# Shaping a minibinder against the response regulator DivK

The binder covers a patch of DivK made of a helical face, an adjoining loop and the start of another helix. The patch mixes aliphatic side chains with charged ones. The target is the polar-differentiation response regulator DivK from Planctomycetia, possibly just one domain of it, and the binder is a 64-residue miniprotein.

Target sequence: MASPPSRSPDAPARNSRVLIVDDNKDLALSLARLLSILGYEVRTEFDGARGIEAAREFQPRAILLDIGLPRIDGYQVARTLRDEGLNMLIIAISGYGQEEDRRRSQQAGMDHHVTKPVDVKTIASLIGDPA

Starting binder: MLILVLEIEMDDEEFDDLLEELAEIFNSGYYPDEDDITILYSGNTKVIAKKDGNTFTFSIYTDD

The two are predicted to dock like this:
Amino acid sequence: MASPPSRSPDAPARNSRVLIVDDNKDLALSLARLLSILGYEVRTEFDGARGIEAAREFQPRAILLDIGLPRIDGYQVARTLRDEGLNMLIIAISGYGQEEDRRRSQQAGMDHHVTKPVDVKTIASLIGDPA
Amino acid sequence: MLILVLEIEMDDEEFDDLLEELAEIFNSGYYPDEDDITILYSGNTKVIAKKDGNTFTFSIYTDD
Repeated sequence: MASPPSRSPDAPARNSRVLIVDDNKDLALSLARLLSILGYEVRTEFDGARGIEAAREFQPRAILLDIGLPRIDGYQVARTLRDEGLNMLIIAISGYGQEEDRRRSQQAGMDHHVTKPVDVKTIASLIGDPA
Repeated sequence: MLILVLEIEMDDEEFDDLLEELAEIFNSGYYPDEDDITILYSGNTKVIAKKDGNTFTFSIYTDD
């Protein structure tokens, strides 16, 4: 009896939904279009509070999360989601010259931390095929 | 400062459609592809799309 007693709630690991949370609107929208070409269903939010709300509503497979968000930064977003029991993949993206401590990212519950510049194919490999 | 890169294979129609979508995001025109290079910009953000046969590279830059 090694199997879990029931399937994962929301089993969203196989869905194609990706949430981008980044206050740079042109970048976020451009990245969303590029990911859409790769087959993902993408939603964008431009601040941490809206990102948290969208994570609840949209139930994405993965969140691409800018760390340097104003007011509620990416670490706070990740901690909030994990405190609520949300287990989607969180990929933190830090800006140039703002490299972050891997321990801090891990402690906030982030699964991966990527420093700009970001290869979109690398992001896609971390998320997994949209299938 | 380079922020993001995508290299991907697509046909010319897919590429033209993507450029139109990106241009709408940037509310900007783009230059004819004389050297297989297209540049889009808005404020502090610039996208360079380079075509090499059926392989296309998108690079996004910002001044942040």

Every structure and binding effect described here is a computational prediction, not a measurement.

At the start, the binder's first strand pairs with the target backbone at Val118 and Val120, while its first helix lies against the target's helical face, from Leu29 to Ile37. Each mutant is made from, and compared with, the best design so far, which I call the reference. Substitutions always refer to the binder.

## The first strand and the helical face

According to the prediction, the p.Ile3Leu mutant binds DivK about as well as the reference. Binder Ile3 touches target Leu27 and Lys116, and its backbone hydrogen-bonds to Val118. Leucine gives up the Lys116 contact but retains the rest, which suggests that this contact contributes little by itself. Ile3 stays.

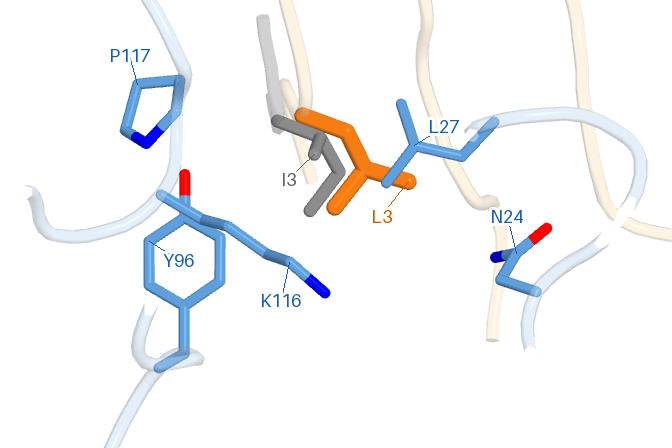
The p.Ile3Leu substitution beside target Leu27, Lys116 and Pro117, with the old side chain in gray, the new one in orange and target residues in blue. The close-ups each come from a single predicted structure, whose polar contacts are dashed; only those that persist from model to model count as bonds in the text.

In the p.Phe26Leu mutant, the binder's predicted hold on the target is stronger. The phenylalanine, in the binder's first helix, only grazes target Ser30, whereas leucine settles against target Asp26 (the shared number is a coincidence). A smaller, more adaptable hydrophobic side chain probably fits here better than a rigid ring. This mutant becomes the reference.

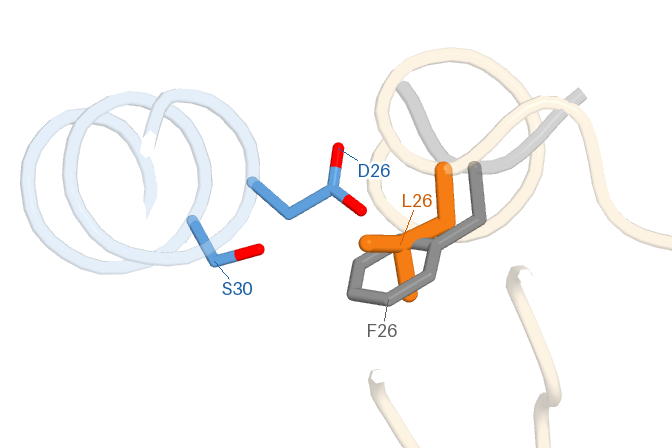
Binder substitution p.Phe26Leu, shown with target Asp26 and Ser30.

The p.Leu6Phe mutant shows better binding in the model. Binder Leu6 contacts target Leu34, Val120 and Lys121. Phenylalanine keeps Leu34 and Val120 and trades the lysine for Leu38. The ring appears to reach further into the hydrophobic patch between the target helices, where burying more nonpolar surface should help. Phe6 is carried forward.

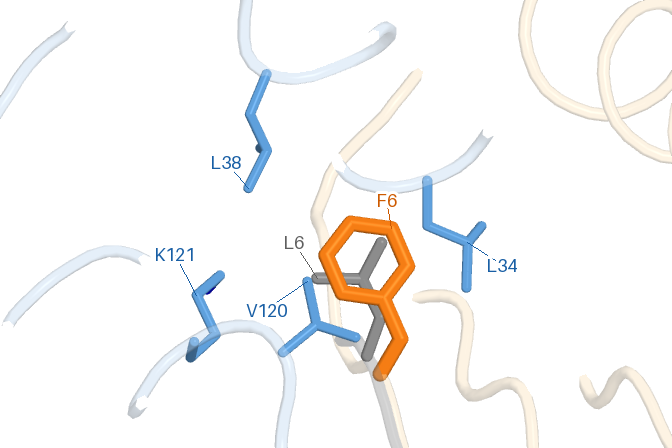
The p.Leu6Phe substitution among target Leu34, Leu38, Val120 and Lys121.

For p.Leu4Ile, the prediction is binding on a par with the reference. Binder Leu4 sits against target Leu27, Leu31 and Val120. Isoleucine still meets both leucines but loses Val120, and neighbouring binder Val5 slips off target Asp119. The site seems to tolerate a change of branching in a side chain of the same size and hydrophobicity. The reference keeps Leu4.

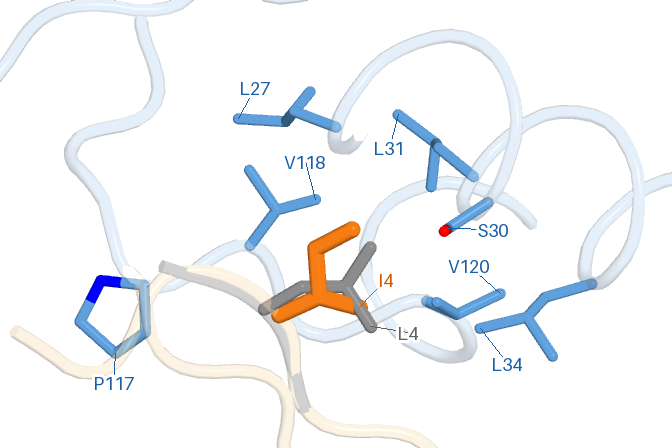
Binder position 4 in p.Leu4Ile, with nearby target residues including Leu27, Leu31 and Val120.

## Around the target's Asp26

In the p.Leu26Thr mutant, the modelled hold on DivK is weaker. Threonine touches target Asp26 just as leucine does, so the local contact does not explain the drop. The losses are elsewhere: binder Met1 and Leu2 let go of target Tyr96, and the backbone hydrogen bond from binder Glu7 to target Lys121 disappears. A short, polar, beta-branched residue may support the helix less well and shift the whole binder. Leucine stays, having outperformed both a larger and a smaller residue.

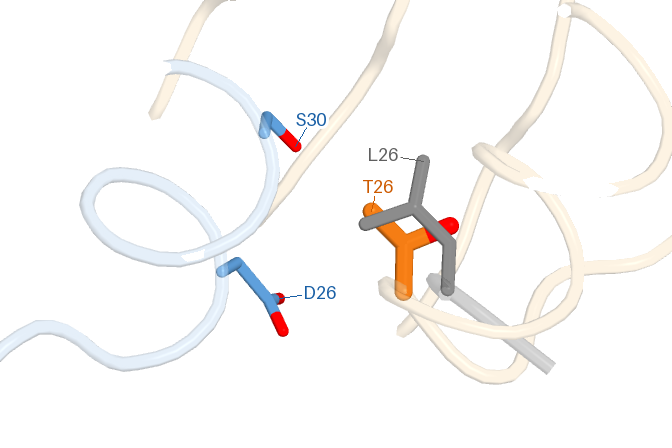
The binder's p.Leu26Thr substitution next to target Asp26 and Ser30.

The p.Ile60Leu mutant shows improved predicted binding. Ile60, on the binder's fourth strand, just brushes target Ser30, and leucine is only marginally in touch with Ser30 and Asp26. The clearer change is at binder Leu4, which gains contacts with target Ser30 and Val118. The benefit may therefore be indirect, with leucine letting the first strand seat more closely. This is the new reference.

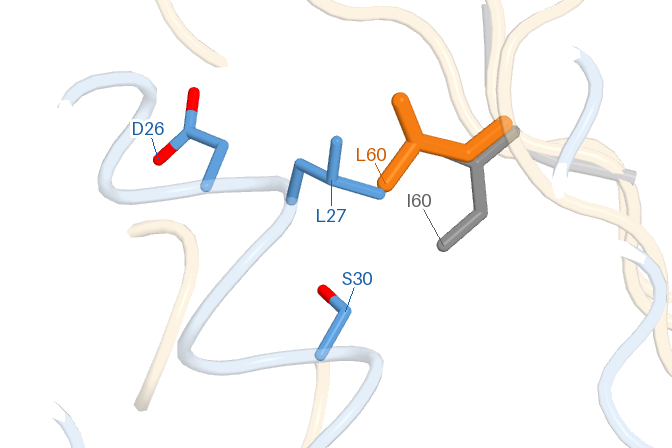
The p.Ile60Leu substitution, drawn with target Asp26, Leu27 and Ser30.

The model has p.Thr45Tyr binding far worse than the reference. Thr45, on the binder's third strand, both rests against target Asp26 and hydrogen-bonds to it. Tyrosine still touches the aspartate, but its hydrogen bond goes to target Asn24 instead. Binder Leu60 also gains a contact with target Leu27, which does not rescue the mutant. A likely reading is that threonine holds its hydroxyl at the right distance for the carboxylate, while tyrosine overshoots and adds awkward bulk. Thr45 is retained.

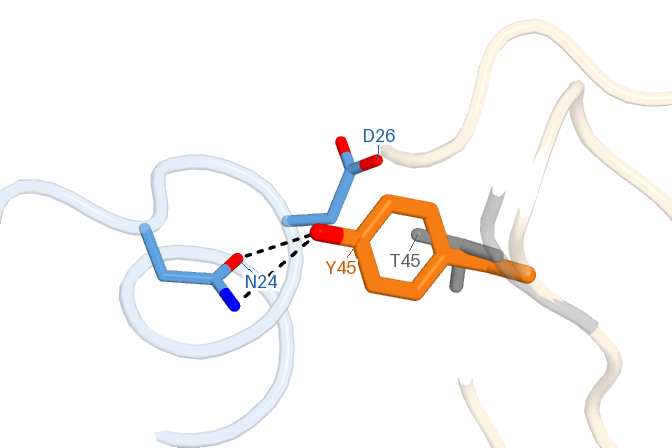
Binder position 45 in p.Thr45Tyr, alongside target Asn24 and Asp26.

## Along the strand pairing

With p.Val5Ile, the binder's computed hold is essentially unchanged. Binder Val5 makes backbone hydrogen bonds to target Val118 and Val120, and its side chain leans on Asp119. Isoleucine preserves those bonds and leans on Pro117 instead. Both residues suit a strand, and the extra carbon brings no evident benefit, so Val5 stays.

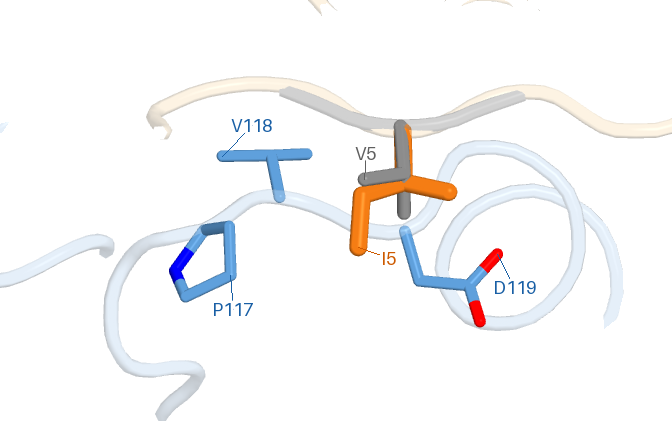
The p.Val5Ile substitution beside target Pro117, Val118 and Asp119.

The p.Val5Arg mutant shows about the same predicted binding as the reference. Arginine keeps the backbone pairing and forms a salt bridge with target Asp119. Such a pair can gain little when both charges are already well solvated, and ordering a long side chain has a cost. With valine, isoleucine and arginine all comparable, this position seems to work mainly through its backbone. The substitution is not kept.

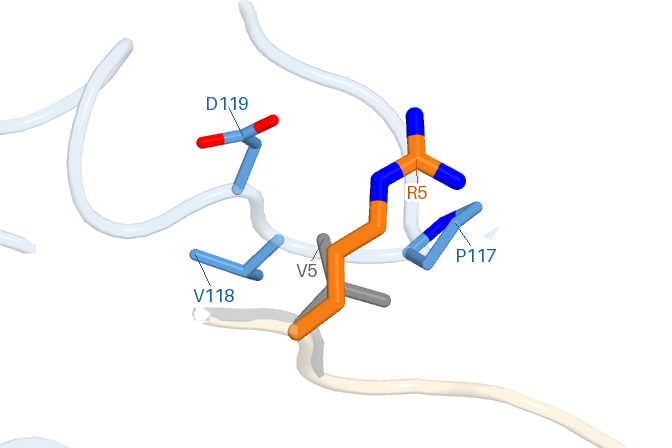
Binder position 5 in p.Val5Arg, with target Pro117, Val118 and Asp119.

According to the model, p.Glu7Arg binds much as the reference does. Binder residue 7 hydrogen-bonds to target Lys121 through its backbone, and that bond survives the charge reversal, although binder Val5 loses touch with target Asp119. You might expect a penalty for putting arginine near lysine, but the glutamate has no salt bridge to lose. Glu7 remains.

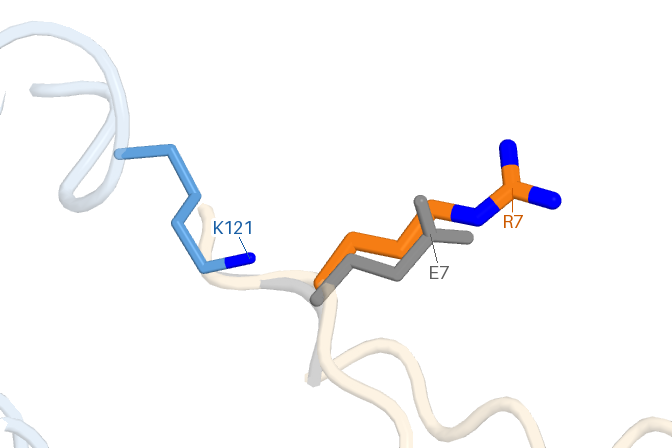
The p.Glu7Arg substitution near target Lys121.

## The binder's helix and the sheet beneath it

In p.Glu21Lys, the predicted grip on DivK hardly changes. Glu21, in the binder's helix, lies along target Arg33 and forms a salt bridge with it. Lysine loses the bridge but stays in contact, so the charge pair appears to be worth little, perhaps because it is exposed to water. The reference keeps Glu21.

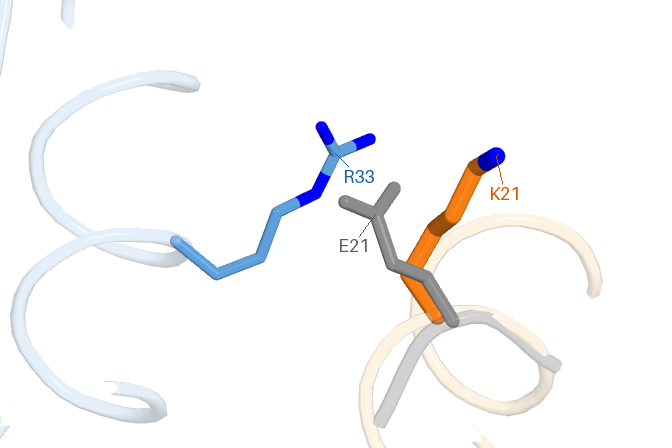
The p.Glu21Lys substitution next to target Arg33.

The p.Leu60Ser mutant shows much poorer binding in the calculation. Binder Leu60 only skims target Asp26 and Ser30, while serine makes no lasting contact with the target, and binder Ile3 comes away from target Lys116. Those changes look too small for so large a drop, especially as p.Ile3Leu loses the same Lys116 contact without harm. More plausibly, a small polar residue leaves a gap in the packing that supports the binding face. Serine is discarded.

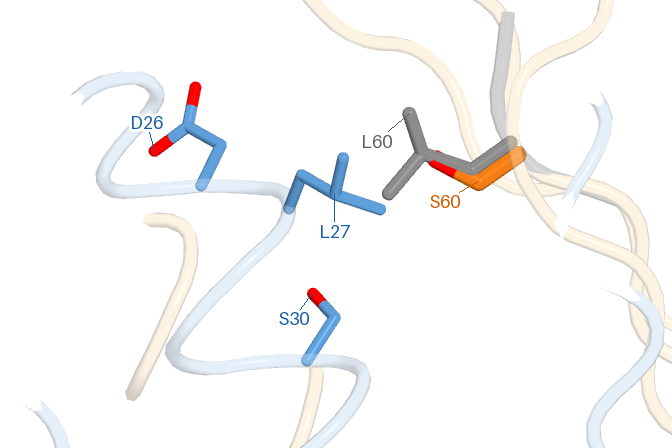
Binder position 60 in p.Leu60Ser, with target Asp26, Leu27 and Ser30.

The p.Leu60Met mutant is predicted to bind better than the reference. Where leucine makes only glancing contact, methionine lies firmly against target Asp26 and Leu27. Its longer, unbranched side chain can presumably fill the space within the binder and still reach the target. That fits the order at this position: methionine, then leucine, then isoleucine, with serine far below leucine. Met60 joins the reference.

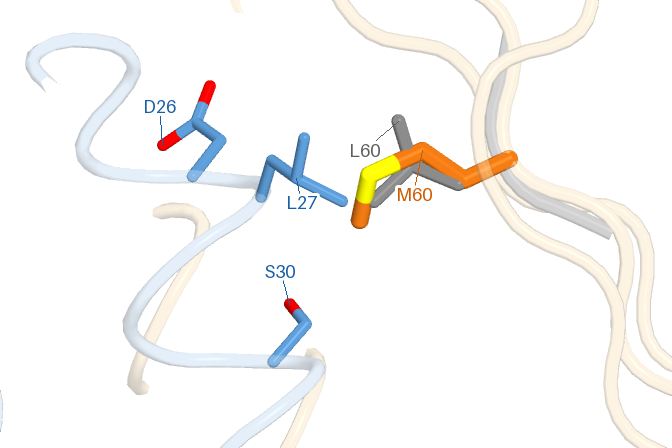
The p.Leu60Met substitution, shown with target Asp26, Leu27 and Ser30.

In the p.Leu4Asp mutant, the predicted hold is far weaker. By now binder Leu4 is surrounded by target Leu27, Leu31, Leu34 and Val118. With aspartate, the model cannot place the binder reliably, so there are no new contacts to interpret. The probable cause is the cost of burying a charge among hydrophobic side chains, consistent with isoleucine being tolerated here. Leu4 stays.

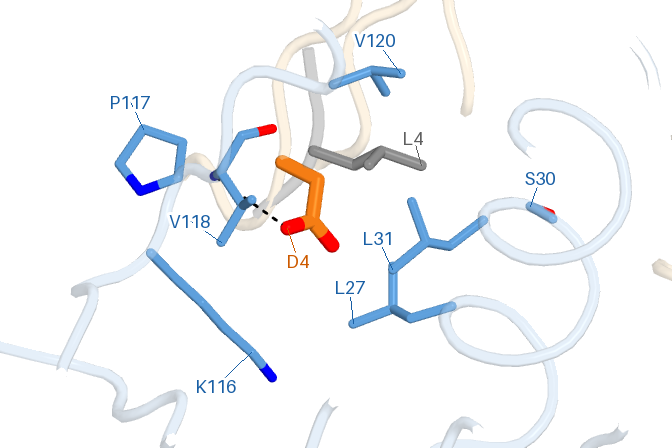
Binder position 4 in p.Leu4Asp, with target residues including Leu27, Leu31 and Val118.

The p.Ile25Asp mutant shows practically unchanged binding in the prediction. Binder Ile25 rests on target Leu29 and Arg33, and aspartate replaces that packing with a salt bridge to Arg33. Binder Leu22 also picks up Arg33, and binder Ser42 gains a hydrogen bond to target Asp26. Gains and losses seem to cancel: unlike position 4, this site offers a carboxylate a partner. Ile25 is kept.

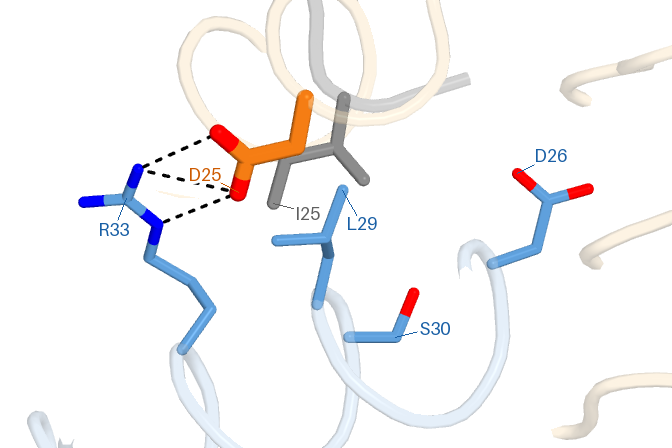
The p.Ile25Asp substitution near target Leu29 and Arg33.

The model finds no real difference in binding between p.Asp16Asn and the reference. Neither side chain at this position in the binder's helix makes a persistent contact with DivK, so removing the charge has little to act on. Asp16 stays.

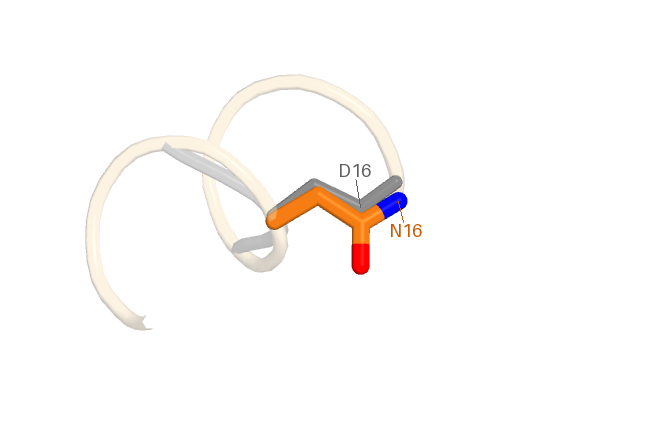
The p.Asp16Asn substitution, with no target residue near enough to be drawn.

## The assembled interface

The best design overall is p.Leu6Phe+p.Phe26Leu+p.Ile60Met, with position 60 reached by way of leucine. It is predicted to bind far better than the starting design, and its interface is modelled with confidence.

Final binder: MLILVFEIEMDDEEFDDLLEELAEILNSGYYPDEDDITILYSGNTKVIAKKDGNTFTFSMYTDD

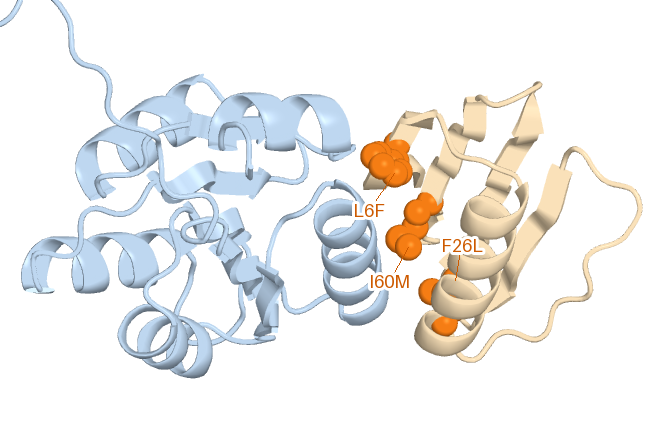
The whole final complex, with the target in pale blue, the binder in pale orange and the side chains that differ from the start as orange spheres.

## What DivK asks of a binder

The predictions favor a strand that pairs with the target backbone at Val118 and Val120 and presents hydrophobic side chains to the neighbouring helical face. Binder position 4 needs an aliphatic residue, leucine or isoleucine, against target Leu27 and Leu31. Position 6 does better with phenylalanine, which reaches target Leu34, Leu38 and Val120.

Around target Asp26, the favored binder residues are leucine at 26, threonine at 45 for its short-range hydrogen bond, and methionine at 60, which also reaches target Leu27.

Binder positions 3, 5, 7, 16, 21 and 25 tolerate the substitutions tried, and making or breaking salt bridges to target Arg33 or Asp119 has little predicted effect. What to avoid, on these predictions, is a buried charge at binder position 4, a bulky aromatic at 45, and small polar residues at 26 or 60.